Engineer: How does a nanobody grip a site where greasy loop residues lie beside a strand carrying both positive and negative charge? The target is a dinitrogenase iron-molybdenum cofactor biosynthesis domain-containing protein from Candidatus Methanofastidiosa.

Target sequence: MKVAIPTGFIGGLEDEIFPHFGKAPTFTLVDIKDNMVKSTEIIKNSGEHFGGLLTPSDILLEKNIQALICLGAGPRALEKLRSQKVEIYITIQGLAKEALEYFIQGRLHKMSNEEACKDHMH

Starting nanobody: EVQLVESGGGLVQPGGSLRLSCTASGMISDDYYIGWYRQAPGNQRELAATINSDDDTMYADSVKGRFTISRDKNTVYLQMNSLKPEDTAVYYCHLLDFIGTPTGKSYWGQGTQVTVSS

Analyst: It has to cover the hydrocarbon without stranding polar groups away from water. All structures and binding effects here are inferred by computation, not observed. Numbering runs sequentially along each chain, with no antibody scheme.

In the starting model, the target's Phe9 meets binder Tyr33, Leu47, Thr50 and Met58, while its Ile10 meets binder Tyr37, His94 and Trp108. Along the target strand, Lys44 contacts binder Asp31 and Phe98, and Ile42 makes a backbone hydrogen bond with binder Gly104.

Engineer: What does L96M do in CDR3?

Analyst: It is predicted to be tolerated, with no real gain. Leu96 only grazes target Phe9, Ile10 and Thr26, whereas the more flexible methionine rests against target Ile42. Binder Pro102 also gains a backbone hydrogen bond with target Lys44 and contact with Lys63. These additions bring no net benefit, so the starting design remains the running best.

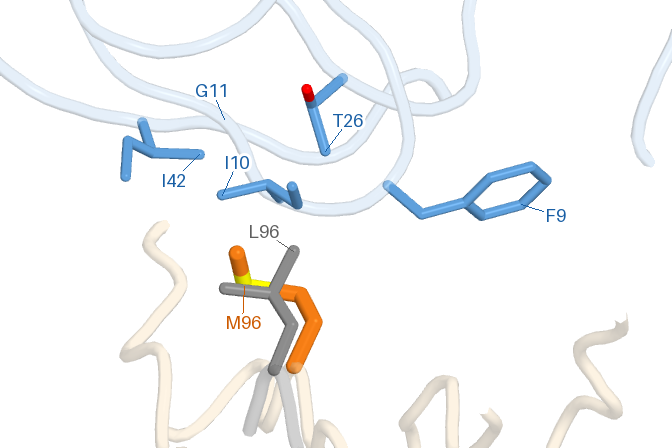
L96M, with the old side chain in gray, the new one in orange, and target residues including Phe9, Ile10, Thr26 and Ile42 in blue. Only one of the repeated predictions is pictured each time, with dashes for its possible hydrogen bonds; the discussion ignores those that don't recur across predictions.

Engineer: And F98Y, in the same loop?

Analyst: Predicted affinity is far lower. Phe98 lies against target Thr26 and Lys44, but with tyrosine the complex cannot be placed reliably. The only addition is a hydroxyl, which may lack room or a hydrogen-bonding partner there.

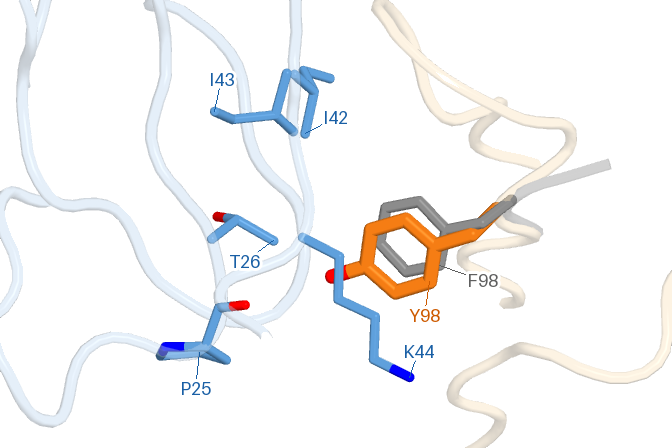
F98Y laid onto the earlier design's pose, near target Thr26, Ile42 and Lys44.

Engineer: What about Y33F+L96V, spanning CDR1 and CDR3?

Analyst: The pair is predicted to be severely damaging. Tyr33, which contacts target Phe9 and Pro25, loses its hydroxyl, and the lightly engaged Leu96 becomes shorter and branches closer to the backbone. No dependable binding arrangement emerges, and this design cannot tell us whether one change or the combination is responsible.

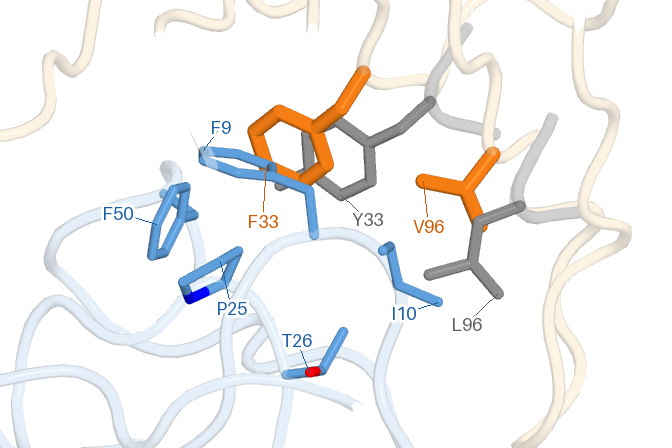
Y33F+L96V, with target Phe9, Ile10, Pro25 and Thr26.

Engineer: How does D31N fare in CDR1?

Analyst: It is about level by the score and is not kept. Asp31 forms a salt bridge with target Lys44, and the neutral asparagine substitutes a hydrogen bond. Binder Tyr33 also picks up contact with that lysine, and Phe98 with target Ile42. The negative charge appears dispensable.

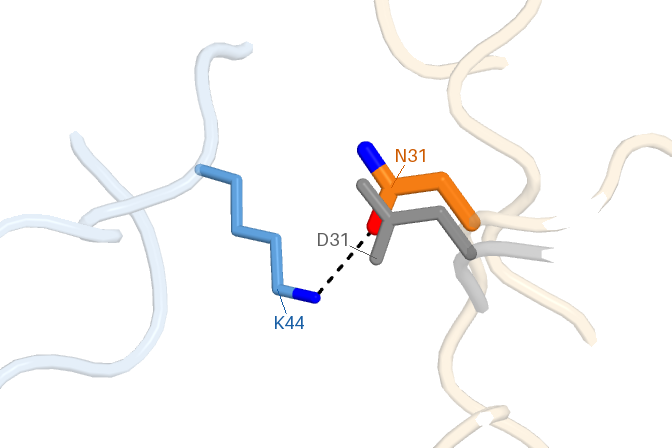
D31N beside target Lys44.

Engineer: And D31Y at the same position?

Analyst: That design is far inferior by the score. A large ring replaces the small partner of target Lys44, and the model no longer settles on a trustworthy complex. Since asparagine does without the charge, bulk is the likelier problem.

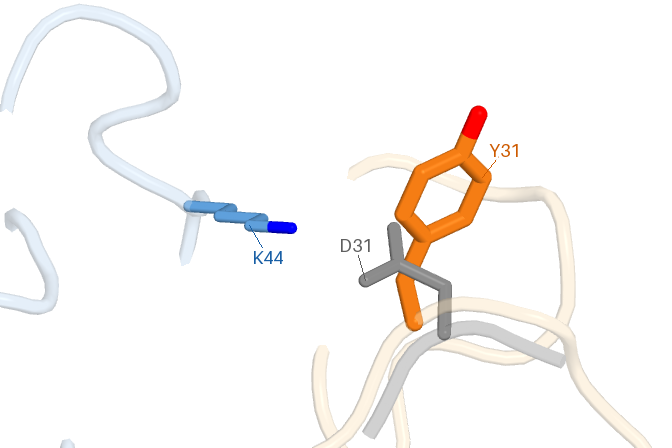
D31Y with target Lys44.

Engineer: What happens with Y33L?

Analyst: Predicted affinity falls sharply. The tyrosine's contacts with target Phe9 and Pro25 have no reliable counterpart, because the whole docking becomes uncertain. Flat aromatic faces pair well with phenylalanine and proline, and a branched leucine may be a poor stand-in.

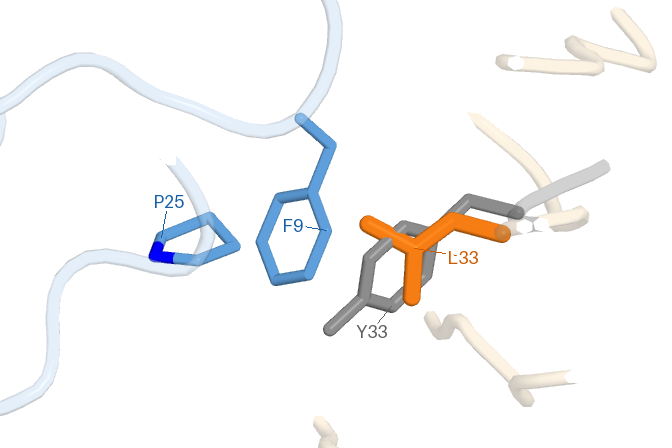
Y33L with target Phe9 and Pro25.

Engineer: What does F98L give?

Analyst: It is predicted to be heavily damaging, leaving no convincing placement of the nanobody. Leucine is hydrophobic too, but lacks the broad face that Phe98 presents to target Thr26 and Lys44. Taken with the tyrosine result, this suggests a pocket selective for both shape and polarity. The starting design is still the running best.

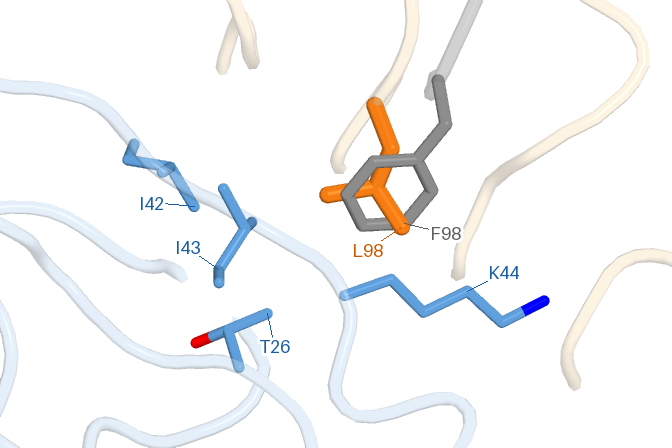
F98L with target Thr26, Ile42, Ile43 and Lys44.

Engineer: How about M58Y in CDR2?

Analyst: It is superior by the score and becomes the running best. Met58 contacts target Phe9, and tyrosine keeps that contact while also reaching target Phe50. A wider side chain may cover this aromatic patch better, although the Phe50 contact does not persist in later models.

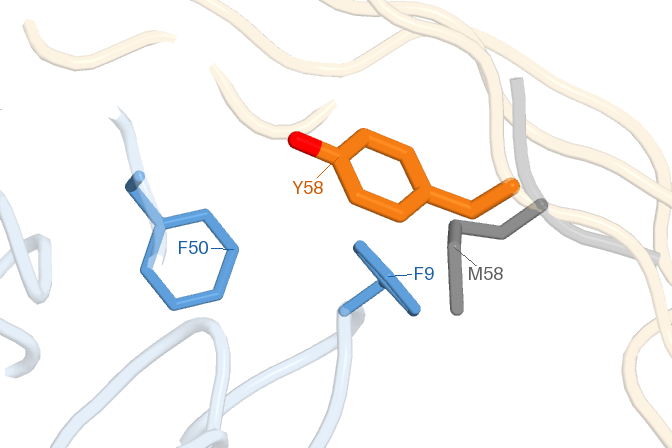
M58Y with target Phe9 and Phe50.

Engineer: With Tyr58 in place, what does P102G do in CDR3?

Analyst: It is predicted to be advantageous and is carried forward. Pro102 merely brushes target Glu41, Ile42, Ile43 and Lys63, and glycine is similarly loose against Ile42, Ile43 and Lys44. Binder Phe98 regains the contact with target Thr26 seen at the start. Direct contacts at 102 explain little, but glycine permits backbone angles that proline forbids, which may help the loop settle along the strand.

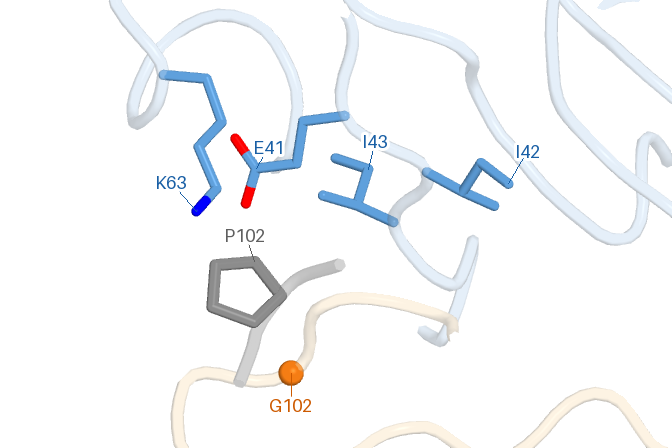
P102G near target Glu41, Ile42, Ile43 and Lys63.

Engineer: And H94Y, at the base of CDR3?

Analyst: Predicted affinity is lower, so histidine stays. His94 sits against target Ile10, while the larger tyrosine contacts Phe9 instead. Binder Tyr33 gains a hydrogen bond to the backbone of target Pro25, but Asp31 loses its packing against target Lys44. The bigger ring may shift the fit while giving up useful coverage of Ile10.

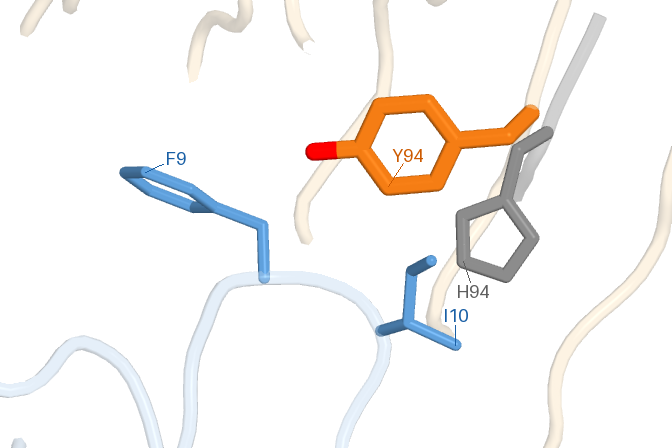
H94Y with target Phe9 and Ile10.

Engineer: What comes of Y58R?

Analyst: Predicted affinity is essentially unchanged, and Tyr58 is retained. Arginine contacts target Phe9 just as tyrosine does. Its long stem and flat guanidinium group can both lie against a ring, so the position may reward a broad, extended side chain without requiring an aromatic one.

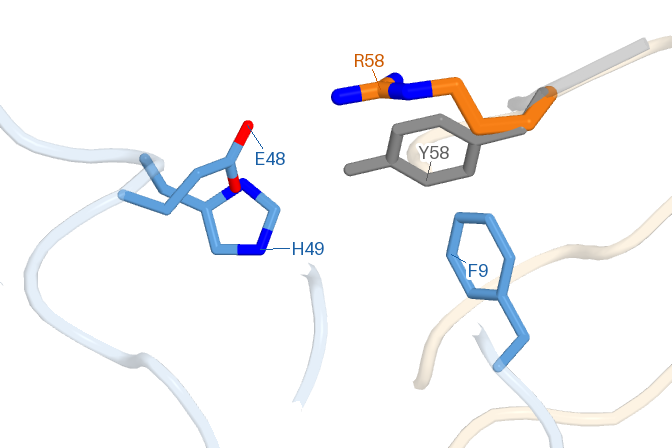
Y58R with target Phe9, Glu48 and His49.

Engineer: How does G102V compare?

Analyst: It is inferior by the score and is dropped. Glycine skims target Ile42, Ile43 and Lys44, and valine only skims Glu41 and Ile42. Neighboring binder Thr103 loses a hydrogen bond that it makes with target Glu41 in the running best. Valine probably restricts the loop while offering little packing in return.

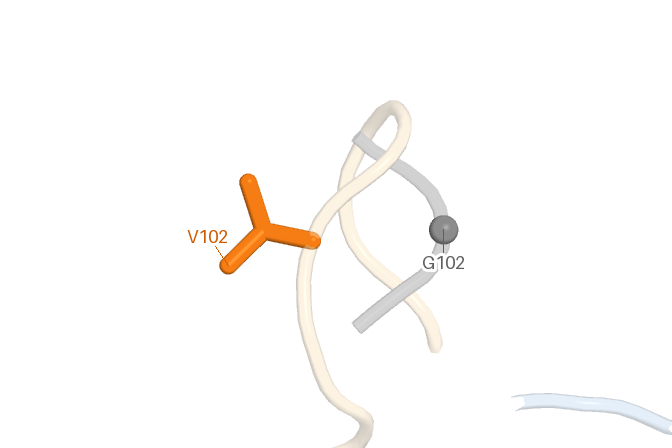
G102V, with no target residue close enough to be drawn.

Engineer: What about D31P?

Analyst: It is predicted to be tolerated, though the running best keeps Asp31. Proline gives up the salt bridge but still rests against target Lys44, and binder Phe98 gains contact with target Ile42. Aspartate, asparagine and proline are all compact, which supports size mattering more than charge here.

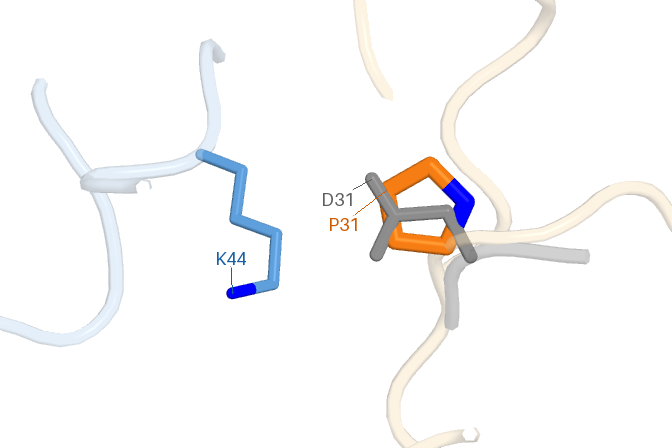
D31P beside target Lys44.

Engineer: And Y33F+S106N, in CDR1 and CDR3?

Analyst: Predicted affinity is higher, and both changes enter the running best. Phe33 preserves the tyrosine's contacts with target Phe9 and Pro25. Ser106 hardly reaches target Ile10, whereas the longer asparagine lies against it and hydrogen bonds to its backbone. That is a plausible source of the gain, but neither change is tested alone. Phe33 is acceptable in this setting, which casts suspicion on L96V in the earlier pair, although the background differs.

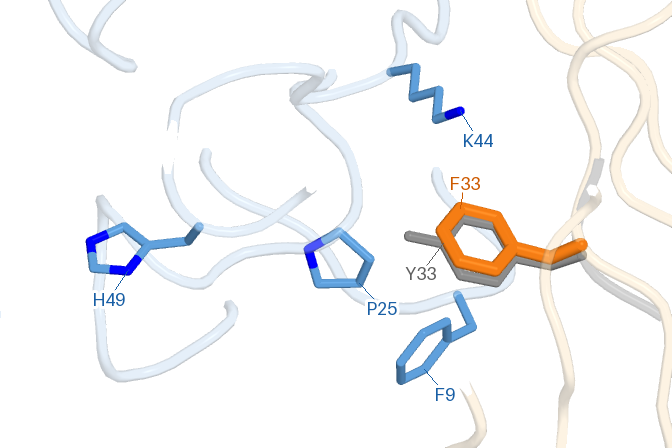
The Y33F change, with target Phe9, Pro25, Lys44 and His49.

Engineer: What does G102L do?

Analyst: It is predicted to be damaging, so glycine stays. Leucine makes no lasting target contact, losing even glycine's light touch on Ile42, Ile43 and Lys44. Binder Thr103 trades its hydrogen bond with target Glu41 for one to the backbone of Ile42. With proline, valine and leucine all trailing glycine, backbone freedom seems the best explanation.

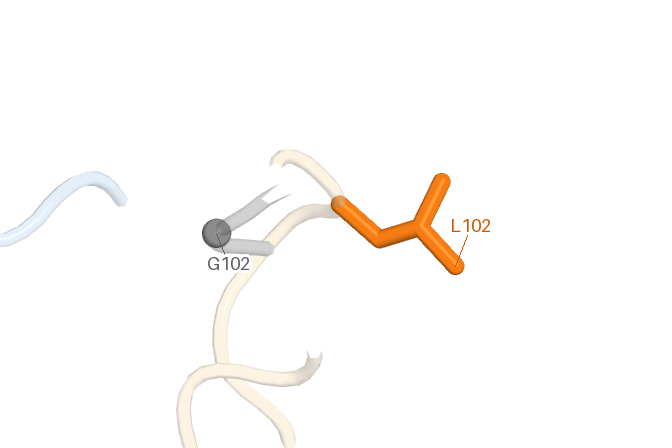
G102L with the old binder laid onto the new pose and no target residue near enough to be drawn.

Engineer: And T103I, next door?

Analyst: It is roughly equal by the score and is not adopted. Thr103 both contacts and hydrogen bonds to target Glu41, while isoleucine keeps only the packing. The bond therefore seems replaceable, and its loss alone is unlikely to explain the results at 102.

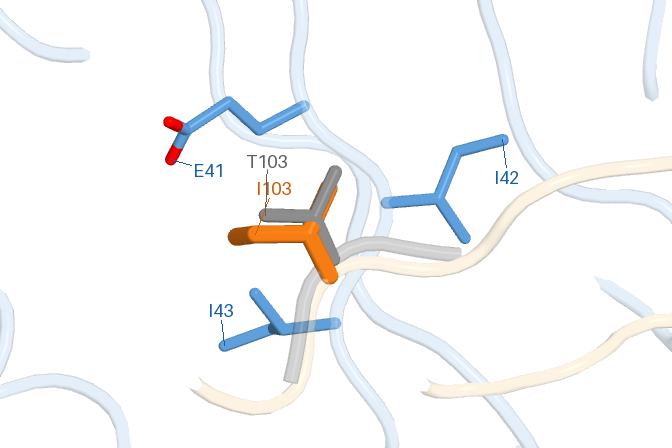
T103I with target Glu41, Ile42 and Ile43.

Engineer: Which design comes out best overall?

Analyst: The one carrying Y33F+M58Y+P102G+S106N. Its predicted affinity is far higher than that of the starting design, and its interface is modelled with confidence.

Final nanobody: EVQLVESGGGLVQPGGSLRLSCTASGMISDDYFIGWYRQAPGNQRELAATINSDDDTYYADSVKGRFTISRDKNTVYLQMNSLKPEDTAVYYCHLLDFIGTGTGKNYWGQGTQVTVSS

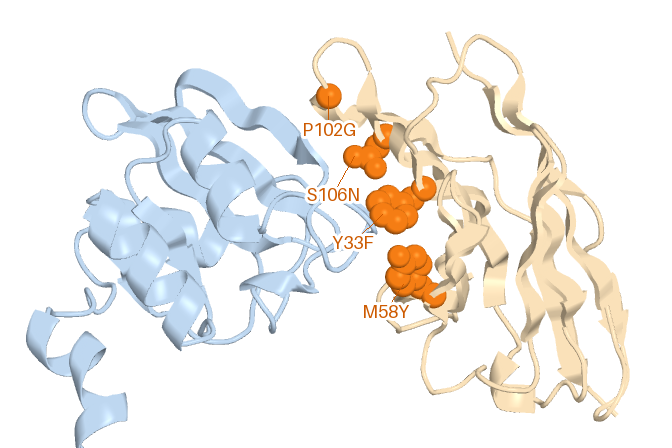
The whole final complex, with the target in pale blue, the binder in pale orange, and side chains that differ from the start as orange spheres.

Engineer: So what does this target want from a binder?

Analyst: The predictions favor enclosing its two hydrophobic loop residues. Target Phe9 is covered by binder Leu47, Thr50, an aromatic ring at 33 that also meets target Pro25, and tyrosine or arginine at 58. Target Ile10 is covered by binder Tyr37, His94, Trp108 and Asn106, whose amide also reaches the target backbone.

Along the strand, they favor binder Phe98 against target Thr26, Ile43 and Lys44, leucine or methionine at 96 near target Ile42, and a flexible Gly102, with Gly104 pairing to the target backbone. Position 31 accepts several compact residues, and 103 accepts threonine or isoleucine, so neither the salt bridge to target Lys44 nor the hydrogen bond to Glu41 looks essential.

They disfavor leucine at 33, tyrosine or leucine at 98, tyrosine at 31 or 94, and proline, valine or leucine at 102. Valine at 96 remains suspect. Across this site, the predictions favor a close match of shape over simply adding contacts.